# Substitutions in a minibinder against a Croceimicrobium monooxygenase

The target was the antibiotic biosynthesis monooxygenase from Croceimicrobium.

Target sequence: MITHWKGDPPTAPYYAVIFISQKSEQLDGYAEADAEMMSEAQKQEGYLGYSSSGEPKQGIFISYWKDQESIQKWRAHSGHIQAKQNGKQSWYNYYHSIIAKVERSVIHGEWLEGIQ

Starting binder sequence: NPLTDDEFIEQARRAIEKRKQGKLTSNQFFDTVADLFDRWWKGGPSDDPEKRAAIDAVAADIADVLRAYSQ

Predicted complex (target, then binder):
């Protein structure tokens, strides 16, 4: 599990895109698309950071964004990245994608990498 | 400049090692990986099944490091 902020943690309001999923047995091209999408997300205007947790086959991924326009631009860009891979329509048995506005946020302490 | 499959694999493994050793910050690792993928696509990825399998494996390792699952 990890939380990572691109810069200083944001003050509300901001947006979260929440992706809850369970992977199928057909993952051709998934690792490439996943790694590319994660590395490209930080370059997007309005990207603030992410949190993720879960097992390799299922989990929750949350990305944080300044506004809804940034989310729409990212959806188009990430869709292009995924389209470069064969089999992308087969990667998930289940997914639930949510766009939420964060009205209030409180952070205590610093996230320490590598702690289980 | 464009990368072959082998060059991508080698440079990605080196970047993973540097990140695990603390020689790259998280942001530096993100930038490095984005650059490697861009150059790999410009180089024209091959259809060789052995190269595709190796690239899939190193991409999974990249994702693990980006998600901080490993110690």
């Amino acid at each position: 599990m990890i939380t990572h902020w691109k810069g200083d943690p944001p003050t509300a309001p901001y947006y979260a895109v929440i992706f809850i999923s369970q992977k199928s047995e057909q993952l051709d091209g998934y690792a490439e698309a996943d790694a590319e999408m994660m590395s490209e997300a930080q370059k997007q205007e309005g990207y603030l950071g992410y949190s993720s947790s879960g097992e390799p086959k299922q989990g929750i991924f949350i990305s944080y964004w300044k506004d809804q326009e940034s989310i729409q631009k990212w959806r188009a860009h990430s869709g292009h990245i995924q389209a470069k891979q064969n089999g992308k329509q087969s990667w998930y048995n289940y997914y639930h994608s949510i766009i939420a506005k964060v009205e209030r946020s409180v952070i205590h302490g610093e996230w320490l990498e590598g702690i289980q | 400049n464009p990368l072959t499959d082998d060059e991508f694999i080698e440079q990605a493994r080196r970047a993973i090692e540097k990140r695990k050793q603390g020689k790259l910050t998280s942001n530096q690792f993100f930038d490095t990986v984005a650059d490697l993928f861009d150059r790999w696509w410009k180089g024209g990825p091959s259809d060789d099944p052995e190269k595709r399998a190796a690239i899939d494996a190193v991409a999974a390792d990249i994702a693990d490091v980006l998600r901080a699952y490993s110690q």

All structures and binding effects were computed rather than measured, and they may be mistaken.

1. F30->I + R67->K appeared to have no effect on predicted binding, and the starting sequence remained the working design. On binder helix 2, F30 had rested against target H4, M38, Q42 and Y50, whereas the smaller isoleucine reached S39 and Q42. On helix 3, lysine preserved the arginine's salt bridge to target D34 and its packing against M38, which probably made that exchange easy to absorb.

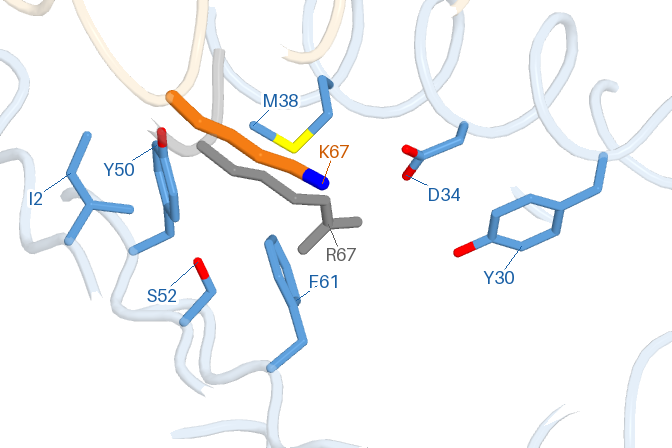
R67->K near target D34, M38 and F61, with the old side chain gray, the new one orange and target residues blue. Dashes in these pictures mark polar contacts in a single prediction; the text counts only contacts that most of the models share.

2. S46->T was predicted to be detrimental to binding relative to the working design, and was dropped. The serine lay in a binder loop without lasting target contact, yet the variant could not be placed reliably on the target. The contacts did not explain this.

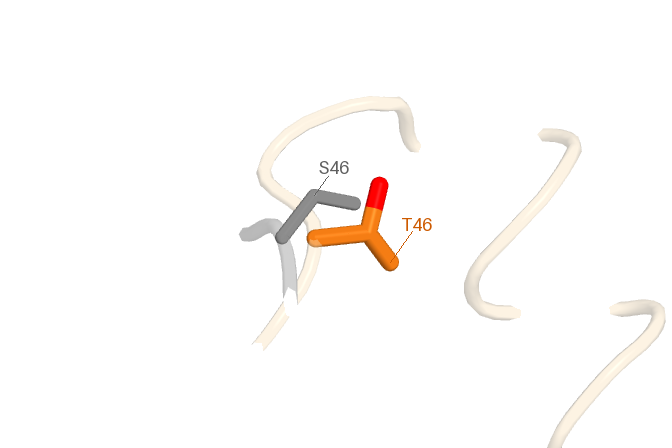
S46->T, with no target residue near enough to draw.

3. For binding to the target, D56->E was computed to be beneficial, and it entered the working design. The helix 3 aspartate had pressed against target E32, acid against acid, while glutamate only grazed target L27, A31 and E32. The extra methylene may have given the carboxylate more freedom to avoid repulsion. In the binder's tail, Y69 also took over from A68 against target I2 and reached E113.

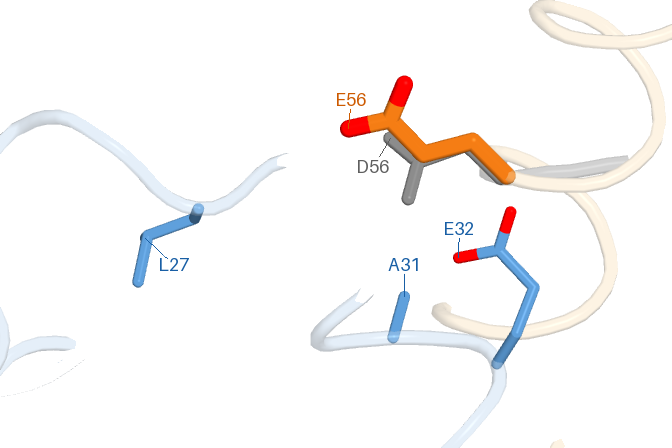
D56->E beside target L27, A31 and E32.

4. W41->R probably made no difference to modelled binding, so the tryptophan stayed. From helix 2 it had hydrogen-bonded to target E36 and leaned on K84. Arginine made a salt bridge with E36 but brought its positive charge near K84, and the two effects may have cancelled.

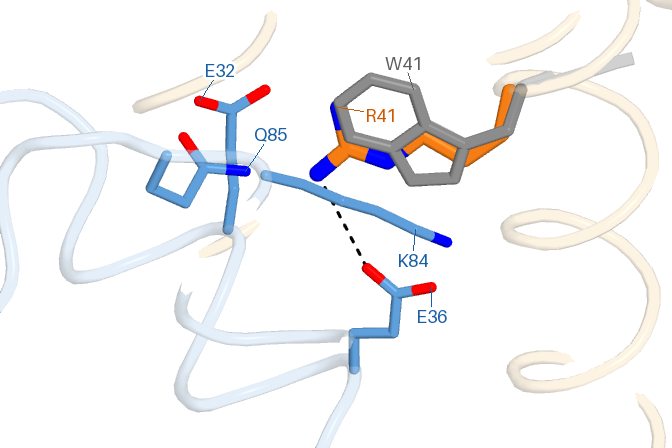
W41->R among target E32, E36, K84 and Q85.

5. S70->A left predicted affinity as it was and was not adopted. The serine in the binder's tail had no persistent partner, and alanine merely brushed target G114, so there seemed little to gain or lose.

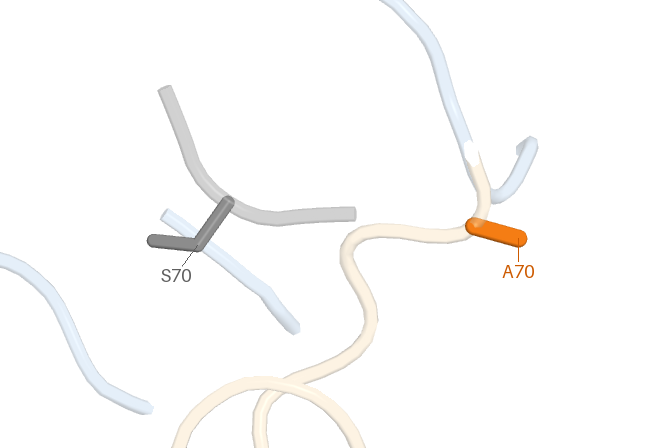
S70->A, with the old binder overlaid on the new pose and no target residue close enough to draw.

6. D31->Y + E56->D appeared to impair predicted binding, and both were discarded. The design had no dependable pose. It replaced the helix 2 aspartate that hydrogen-bonded to target Q42 and restored the shorter acid at binder position 56. Design 3 suggested that the reversion contributed, but the tyrosine's share was unknown.

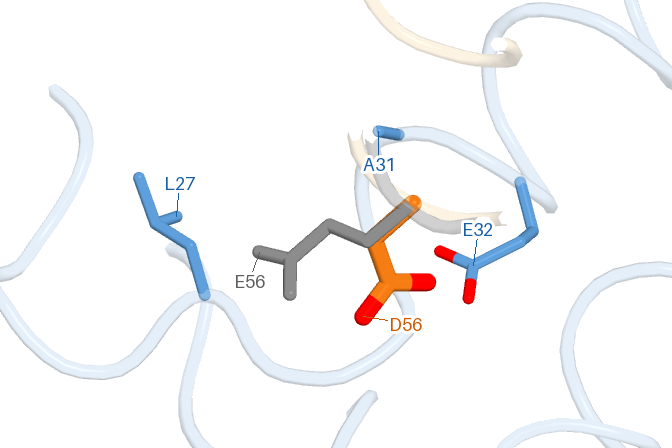
E56->D overlaid on the earlier pose, beside target L27, A31 and E32.

7. L66->M was likely beneficial for modelled binding relative to the working design, and was carried forward. Both residues, on helix 3, lay against target M38 and made a backbone hydrogen bond to Y50, but methionine also reached S39. Its longer, flexible chain may have fitted this patch better. Helix 2 gained packing too, with binder N27 against target Q42 and binder F30 against target M38 and S39.

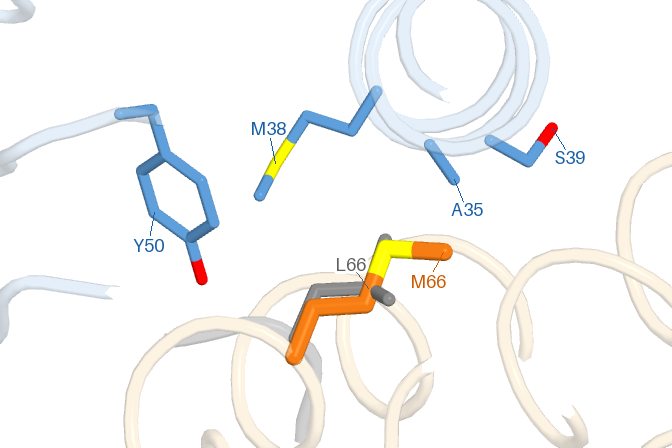
L66->M with target A35, M38, S39 and Y50.

8. For binding to the target, A59->K was predicted to be strongly detrimental, and it was rejected. The helix 3 alanine had sat against target A31 and E32. Lysine formed a salt bridge with E32, but the binder shifted: its F30 left target Q42, and its V33 and A34 left target S39. I inferred that the site lacked room for a long side chain, and that new polar contacts could not repay the lost packing.

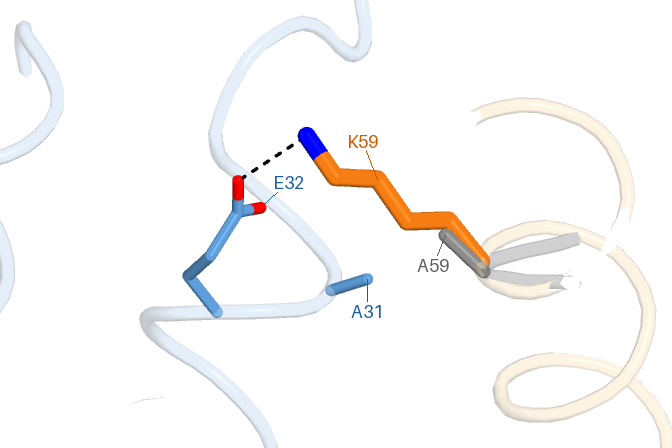
A59->K near target A31 and E32, with the old binder overlaid on the new pose.

9. I55->N probably made no difference to computed binding and was set aside. Isoleucine on helix 3 had packed against target E32, which asparagine scarcely reached. New contacts, from binder W40 to target E32 and from binder E56 to target G29, may have compensated.

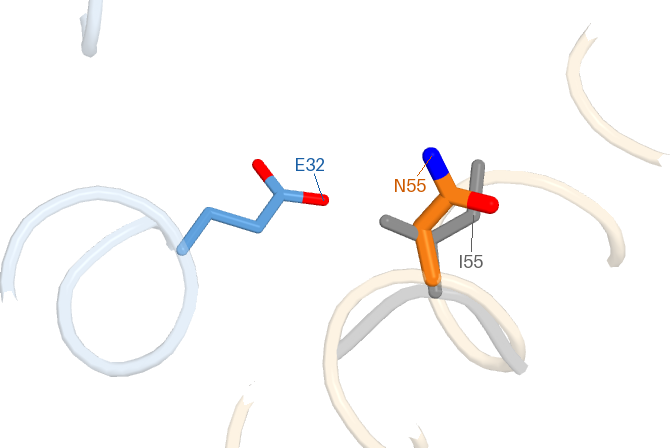
I55->N next to target E32.

10. R67->E sharply weakened predicted affinity, so arginine was retained. It had paired with target D34, lain against M38 and hydrogen-bonded to S52. The variant gave no trustworthy pose, plausibly because the charge reversal turned attraction to D34 into repulsion. That reading also fitted the tolerance of lysine in design 1.

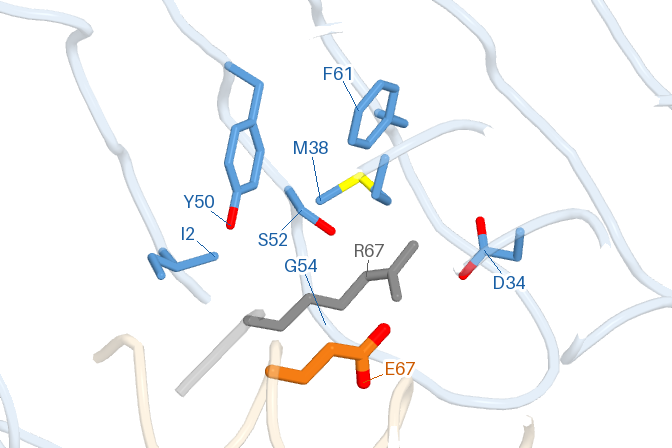
R67->E with target D34, M38, S52 and F61.

11. A60->F appeared to have no effect on modelled binding and was not kept. The helix 3 alanine had only skimmed target A31, whereas the ring packed against it. There was apparently room for bulk here, unlike at binder position 59, but covering an alanine seemed to offer little.

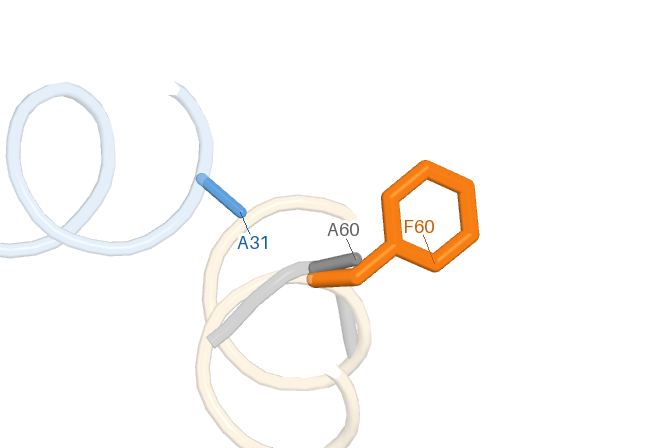
A60->F next to target A31.

12. E56->R + A68->E was predicted to be neutral for binding, and the working design stood. Arginine removed the binder's negative charge near target D28 and E32 but made only glancing contact with them. In the tail, A68 had shared a backbone hydrogen bond with target G114, while glutamate just grazed target I2 and E113. Either both substitutions mattered little or they offset each other.

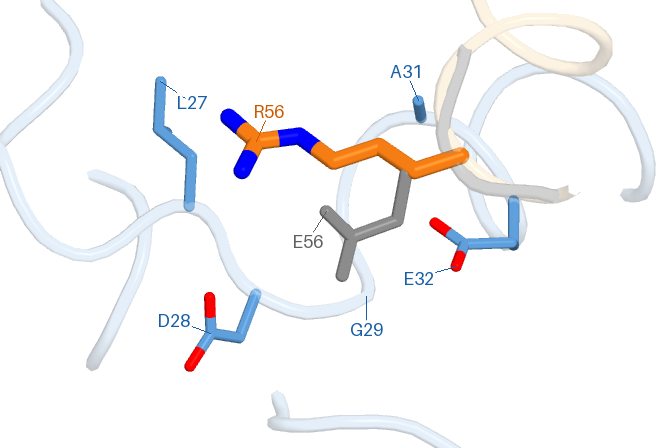
E56->R near target D28, A31 and E32.

13. For binding to the target, K20->V + M66->L was computed to be severely detrimental, and neither was kept. Binder position 20, on helix 1, had no stable target contact before or after. Leucine gave up methionine's reach to target S39, and binder N27 and D31 lost contacts with target Q42. This agreed with design 7, although the larger loss left room for an indirect effect of the valine.

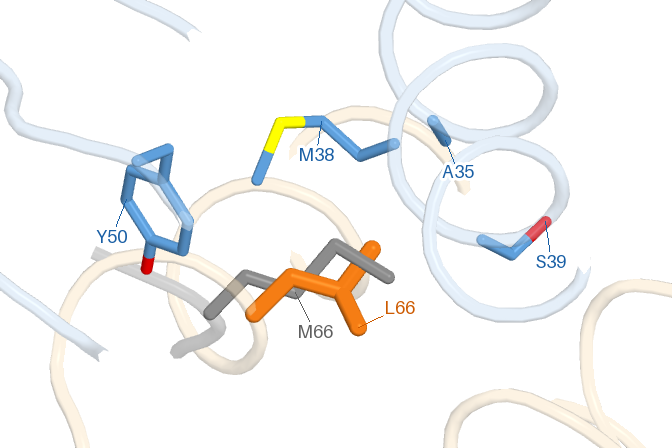
M66->L with target A35, M38, S39 and Y50.

14. F37->S probably impaired binding, by a large predicted margin, and was rejected. The helix 2 ring had spanned target E32, A35 and E36, and without it no reliable pose emerged. A small, polar serine presumably could not cover the alanine and the aliphatic stems of those glutamates.

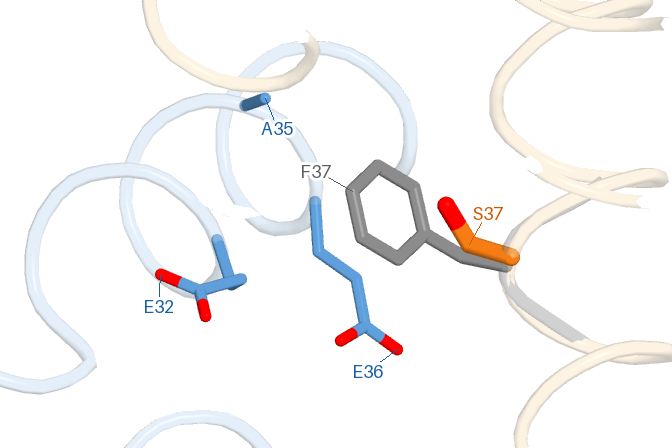
F37->S overlaid on the earlier pose, beside target E32, A35 and E36.

15. W41->R, tried again, improved predicted affinity and joined the working design. Tryptophan had hydrogen-bonded to target E36 and packed against K84 and Q85. Arginine still lay near K84, but now bridged target E32 as well as E36, which may explain the difference from design 4, made before the binder carried M66. Binder D38 also gained a salt bridge to target K43, though it approached target E40.

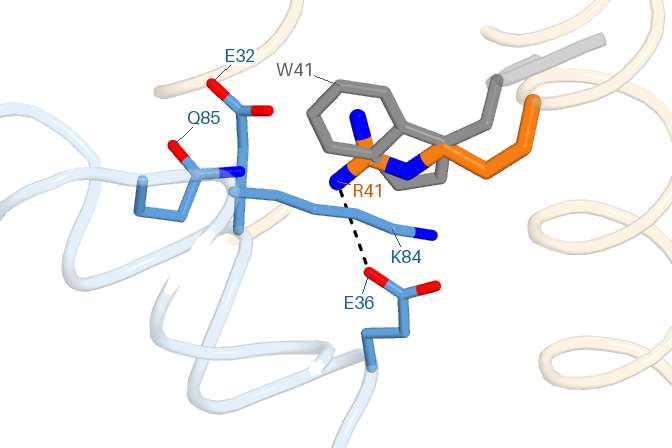
W41->R among target E32, E36, K84 and Q85.

16. W40->K appeared to leave computed binding unchanged and was not taken up. On helix 2, packing against target E32 gave way to a salt bridge with it, while binder R41 and R52 lost theirs. The glutamate seemed simply to have changed partners.

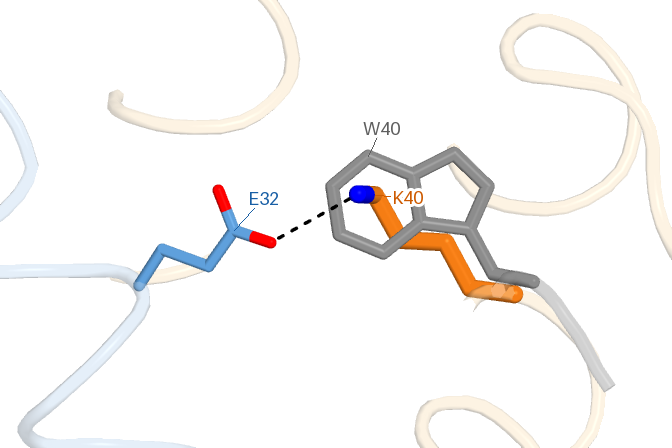
W40->K next to target E32.

17. A63->S + S70->A was likely beneficial for predicted binding relative to the working design, and both were kept. On helix 3, alanine had hardly met target D34, whereas serine hydrogen-bonded to it. Binder position 70 lost its packing against target I2, while binder N27 gained contact with target K6 and binder R67 with target F61. The new hydrogen bond was a tempting explanation, but S70->A had been tested alone only in an earlier background, so the credit belonged to the pair.

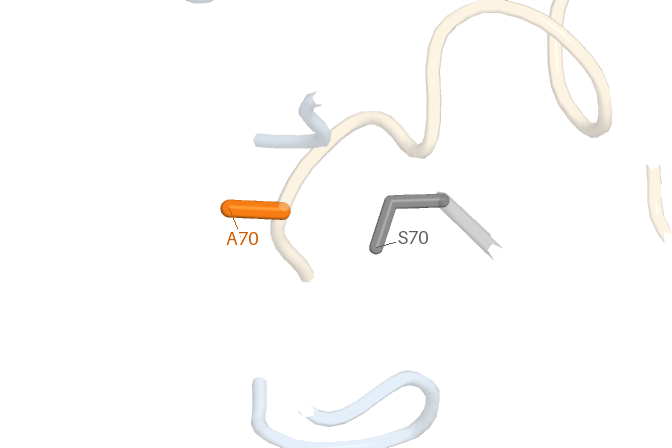
S70->A, with the old binder overlaid on the new pose and no target residue close enough to draw.

Design 17 was the best overall, carrying W41->R + D56->E + A63->S + L66->M + S70->A. It was predicted to bind far better than the starting design, with a confidently modelled interface.

Final binder sequence: NPLTDDEFIEQARRAIEKRKQGKLTSNQFFDTVADLFDRWRKGGPSDDPEKRAAIEAVAADISDVMRAYAQ

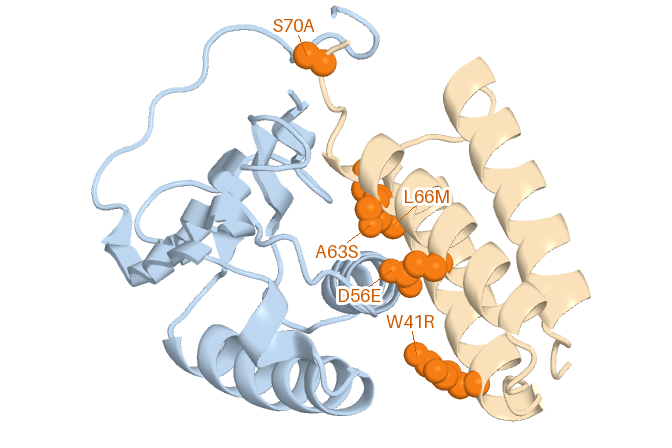
The final complex, with the target pale blue, the binder pale orange and side chains that differ from the start as orange spheres.

The predictions favored a binder that laid nonpolar side chains along the target helix from A31 to Q42. That meant a large hydrophobic residue such as F37 over target A35, a small A59 against target A31 and E32, and methionine rather than leucine at position 66 against target M38 and S39. Binder F30 extended this surface, and isoleucine was tolerated there in a paired substitution.

Around that core, they favored partners for the target's acids: a positive residue at binder position 67 for target D34, possibly helped by S63, and arginine at 41 when it could reach both target E32 and E36. At binder position 56, glutamate was preferred to the shorter aspartate. Binder positions 40, 55 and 60 accepted the substitutions tried, without benefit. The clearest things to avoid were an acid at 67, a long side chain at 59 and a small polar one at 37, while threonine at 46 was disfavored for no visible reason.